Q: What is the target, and where is its site?

A: It is a GIY-YIG nuclease family protein from Alphaproteobacteria. The site is mostly loops, rich in arginine and glycine. All structures and binding changes here come from computation, not measurement.

Q: The target sequence is: MTRLGRRLLHDPQTEPVPAWLCRLFQGLHGTWLGRDGTEDMPSCKGAYLLALHLDIPIVTKLRQEERLLSPGWYLYAGSARGGGGIAARVKRHMRSDKPIHWHIDRLTTRFPVVAAFAVPRGSECDLVGGLLETGRYQIAVKGFGSSDCRRCEAHLLRALATDEKSA

The starting 88-residue minibinder is: QSLKEKLKKIFEKILGGIDEDDFESIQSGLDELEDLMEKNFDDKELLEKFEKLFNKGEDFIEDPDDMNPDEVKEFFRDMFEAFLKNIQ

The binder's Asp31, in helix 2, salt-bridges target Arg81, and its loop residue Pro64 rests against target His101. Does changing aspartate 31 to valine and proline 64 to serine help or hurt?

A: It is predicted to hurt badly. No reliable bound structure emerges, and either lost contact could be responsible.

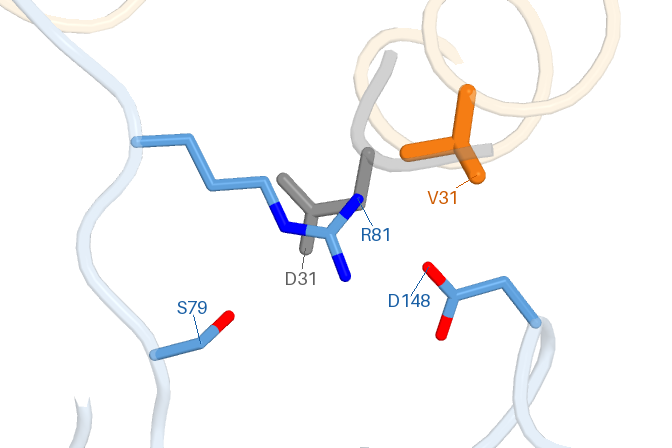
Aspartate 31 to valine near target Arg81, with the old side chain gray, the new orange and target residues blue. Each close-up shows one of several predicted models, with close polar atoms joined by dashes; the text counts only contacts that most of the models share.

Q: Binder loop residue Glu20 has no steady partner, while Ser28 in helix 2 grazes target Ser147 and Asp148. Do glutamate 20 to phenylalanine and serine 28 to proline bring stronger binding?

A: No, predicted binding weakens sharply, with no dependable placement. Proline may distort the helix, though its effect isn't isolated.

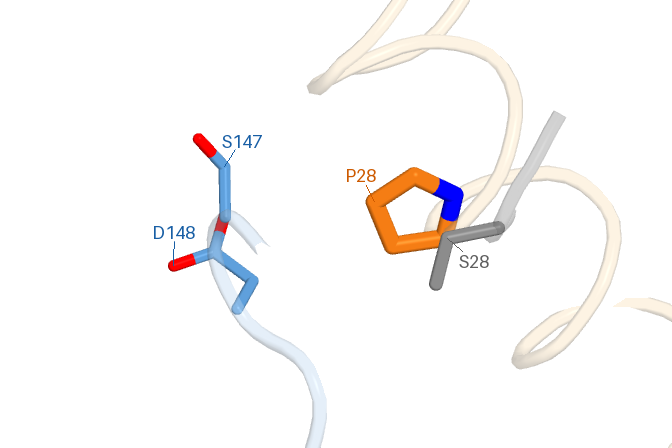
Serine 28 to proline beside target Ser147 and Asp148.

Q: Binder Gln27 touches target Trp102 and hydrogen-bonds to Arg89, which the binder's Glu62 salt-bridges from helix 3. Is glutamine 27 to serine with glutamate 62 to valine a gain-of-binding variant?

A: No, it loses much of its predicted binding. Docking becomes uncertain, perhaps because both links to Arg89 go at once.

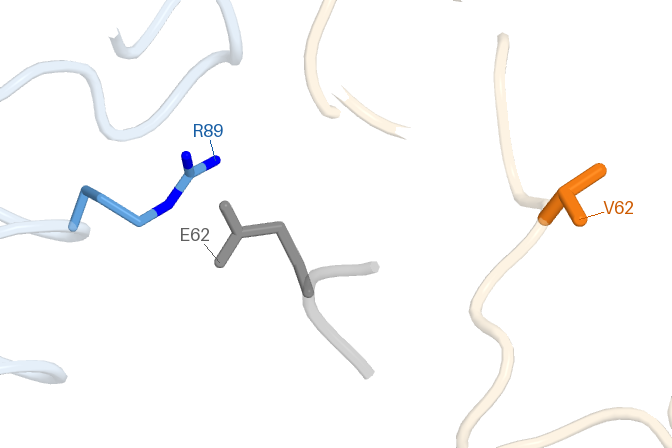
Glutamate 62 to valine, overlaid on the earlier pose near target Arg89.

Q: Does glutamate 62 to aspartate alone, at that salt bridge, weaken or strengthen binding?

A: Neither; predicted binding is about steady. The shorter acid still reaches target Arg89.

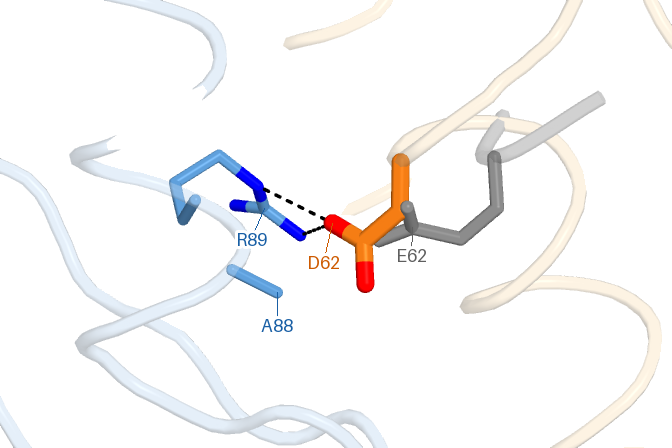
Glutamate 62 to aspartate beside target Ala88 and Arg89.

Q: Binder Lys9, in helix 1, lacks a steady contact; Asp31 pairs with target Arg81 but lies near the target's negative Glu124. Should lysine 9 to glutamate with aspartate 31 to asparagine enhance or reduce affinity?

A: It is expected to do neither. Asn31 rests against Arg81 and hydrogen-bonds to target Ser79. That bond and reduced repulsion may offset the lost salt bridge.

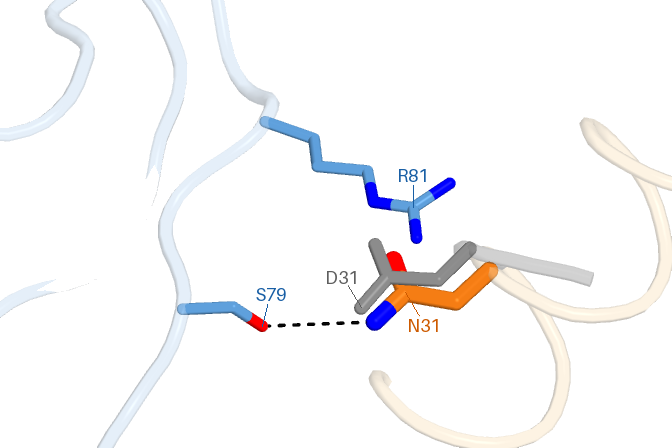
Aspartate 31 to asparagine beside target Ser79 and Arg81.

Q: In binder helix 2, Phe23 lies against target His101 and Trp102, bonding backbone to backbone with His101, and Glu34 salt-bridges Arg81. Does phenylalanine 23 to leucine with glutamate 34 to alanine make a poorer binder?

A: Yes, a far poorer one in the prediction, without a convincing bound arrangement. Losing aromatic packing, the charge pair or both could explain it.

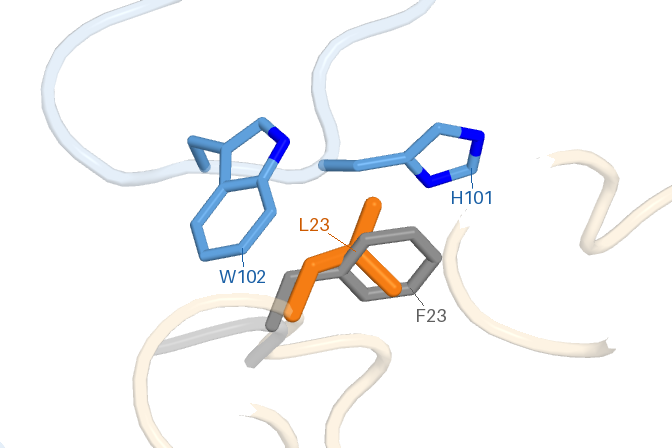
Phenylalanine 23 to leucine, overlaid on the earlier pose near target His101 and Trp102.

Q: Glu58, in binder helix 3, touches target Gly82. Does glutamate 58 to tyrosine help or hurt?

A: It helps predicted binding, and this variant replaces the starting design as the incumbent. Tyr58 covers target Arg81 and Gly82 and hydrogen-bonds to Arg81's backbone. A flat ring probably suits the exposed backbone of this glycine-rich loop.

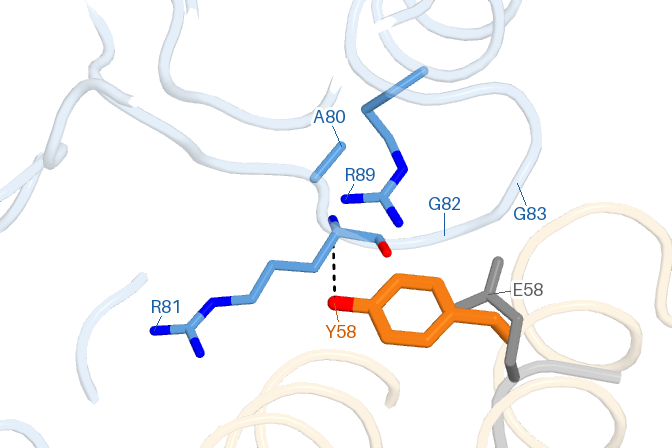
Glutamate 58 to tyrosine beside target Arg81 and Gly82.

Q: Binder loop residue Asp21 hydrogen-bonds to target His101. Does aspartate 21 to glutamate, with tyrosine 58 to phenylalanine at the Arg81 contact, bind more strongly than the incumbent?

A: No, modelled binding weakens. Glu21 still touches His101 and Phe58 touches Arg81, but both hydrogen bonds disappear, and either may matter.

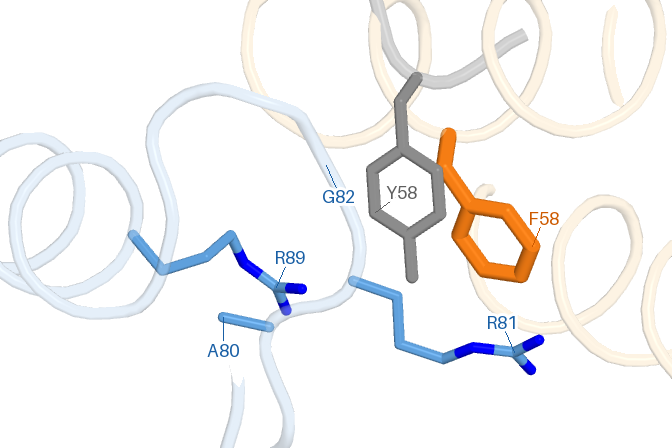
Tyrosine 58 to phenylalanine beside target Arg81 and Gly82.

Q: The incumbent's Tyr58 holds target Arg81 and Gly82, and its Glu62 pairs with Arg89. Does tyrosine 58 to serine with glutamate 62 to tryptophan gain binding?

A: No, the computed loss is large, leaving no trustworthy pose. Serine probably cannot replace the ring's packing, and tryptophan may fit poorly.

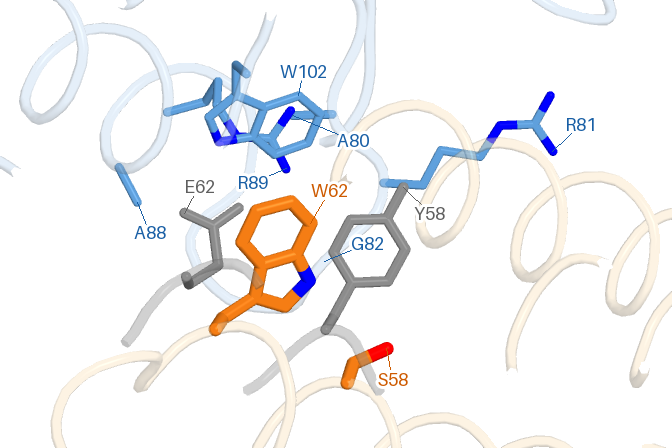
Tyrosine 58 to serine and glutamate 62 to tryptophan, overlaid on the earlier pose near target Arg81 and Arg89.

Q: In binder helix 2, Glu24 contacts target Trp102, His103 and Gly145, bonding to His103's backbone; Gly29 has no regular partner. Do glutamate 24 to aspartate and glycine 29 to lysine weaken or strengthen binding?

A: They strengthen it in the prediction, and both carry forward. Asp24 keeps those contacts and adds a hydrogen bond to target Tyr76. Lys29 bonds to target Asp148's backbone, though near the positive Arg150. Either mutation may supply the gain, which comes despite binder Tyr58 losing its hydrogen bond.

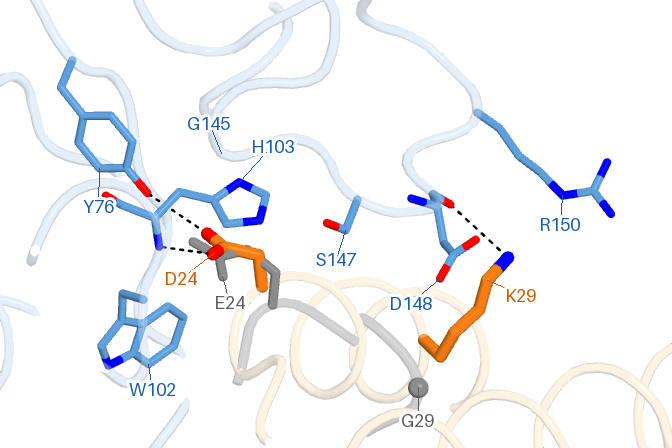
Glutamate 24 to aspartate and glycine 29 to lysine near target Tyr76, His103 and Asp148.

Q: Along the helix from that Tyr76 contact, binder Glu32 salt-bridges target Arg150. Is aspartate 24 to asparagine with glutamate 32 to histidine affinity-enhancing or affinity-reducing?

A: It is expected to be strongly reducing, with no clear docking. Removing two negative charges may be costly against this arginine-rich site.

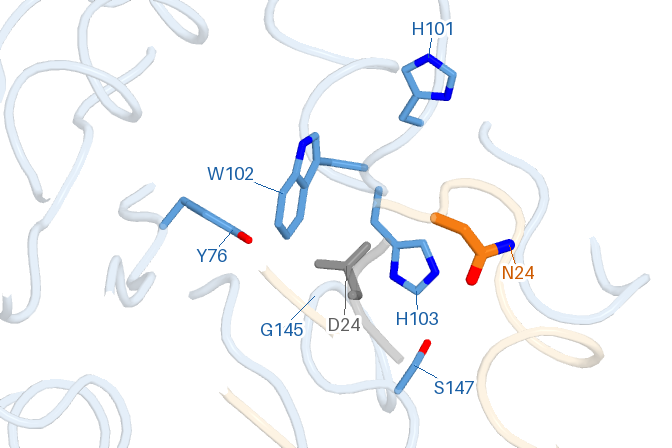
Aspartate 24 to asparagine, overlaid on the earlier pose near target Tyr76 and His103.

Q: Binder loop residue Asp22 hydrogen-bonds to target Ser147, and Glu32 still pairs with Arg150. Is aspartate 22 to tyrosine with glutamate 32 to tyrosine a poorer binder than the incumbent?

A: Yes, it is predicted to be much poorer, and its placement is unresolved. A bulky ring at 22 may disrupt the Ser147 contact, but neither mutation is tested alone.

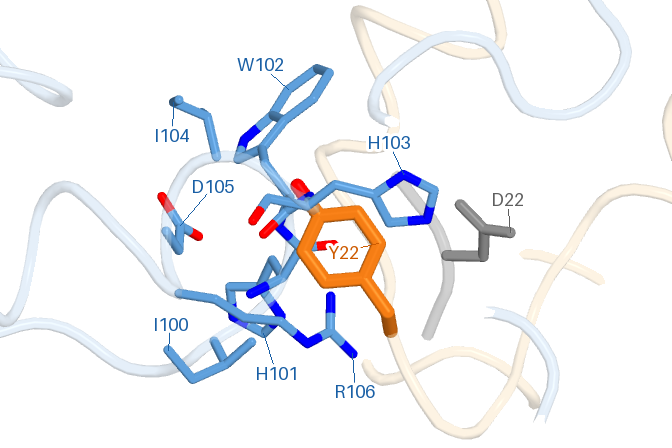
Aspartate 22 to tyrosine, overlaid on the earlier pose near target His101 and His103.

Q: Binder Phe23 sits against target His101 and Trp102. Does phenylalanine 23 to glutamine help or hurt?

A: It hurts predicted binding. The binder shifts, and Gln23 touches target Arg89 and Trp102 but loses His101, backbone bond included. The ring likely helps seat this end of the helix.

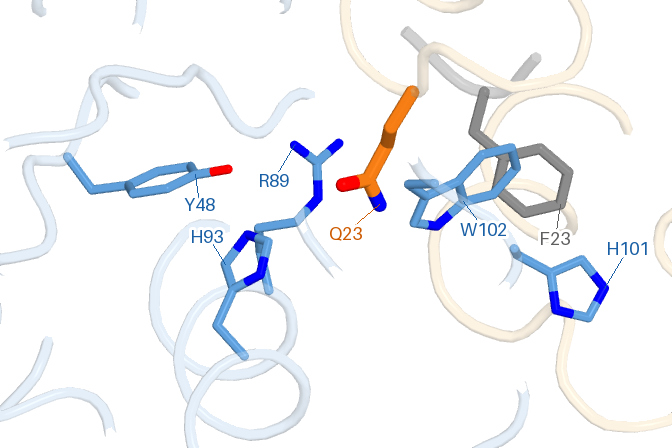
Phenylalanine 23 to glutamine near target Arg89, His101 and Trp102.

Q: Binder Glu32 and Glu62 salt-bridge target Arg150 and Arg89, respectively. Do glutamate 32 to tyrosine and glutamate 62 to tyrosine bring stronger binding than the incumbent's?

A: Yes, stronger binding is predicted, and both are kept. The binder repositions, with Tyr32 only brushing Arg150. Tyr62 hydrogen-bonds to the backbones of target Ser79 and Arg81 and nestles among Ala80, Arg81, Gly82, Arg89 and Trp102. Those contacts suggest an explanation, though the paired mutations cannot be credited separately.

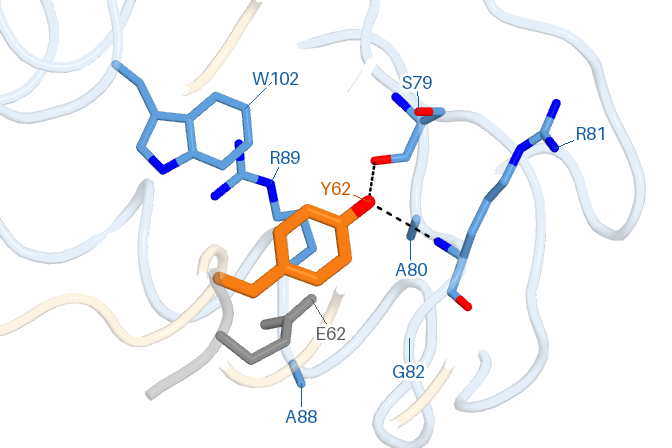
Glutamate 62 to tyrosine among target Ser79, Arg81, Arg89 and Trp102.

Q: Ser25, in binder helix 2, hydrogen-bonds to target Asp148. Should serine 25 to glycine count as a gain-of-binding variant?

A: No, it is computed to be roughly neutral, so serine stays. Gly25 merely skims target Ser147, while binder Asp21 regains a bond to target His101, possibly compensating.

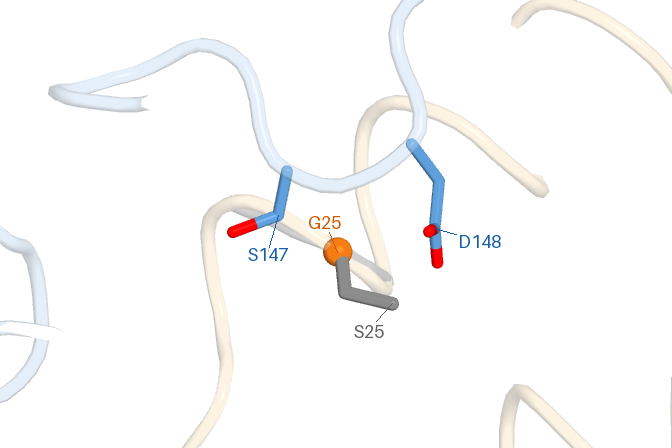
Serine 25 to glycine beside target Ser147 and Asp148.

Q: Which design is best overall?

A: The incumbent carrying Asp24, Lys29, Tyr32, Tyr58 and Tyr62, predicted to bind far better than the start: QSLKEKLKKIFEKILGGIDEDDFDSIQSKLDYLEDLMEKNFDDKELLEKFEKLFNKGYDFIYDPDDMNPDEVKEFFRDMFEAFLKNIQ

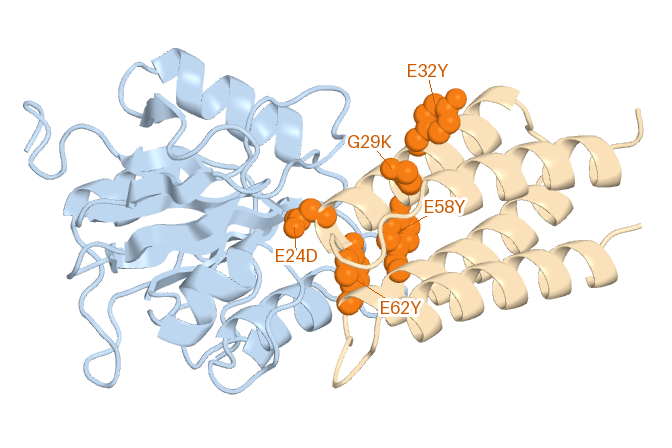
The final complex, with the target pale blue, the binder pale orange and mutated side chains as orange spheres.

Q: What does this target want from a binder?

A: The predictions favor aromatic rings against its loops: binder Phe23 on target His101 and Trp102, and Tyr58 and Tyr62 around target Arg81 and Gly82. They also favor a polar helix 2, with a short acid at 24 reaching target His103, lysine at 29 facing Asp148, and acids near Arg81. Support for Asp24, Lys29 and Tyr62 comes only from paired mutations.

Individual salt bridges from binder positions 31, 32 and 62 appear replaceable when other contacts form. The predictions disfavor losing the ring at 23 and, less certainly, replacing Tyr58, putting proline in helix 2, adding bulk at 22 or removing polar contacts without substitutes.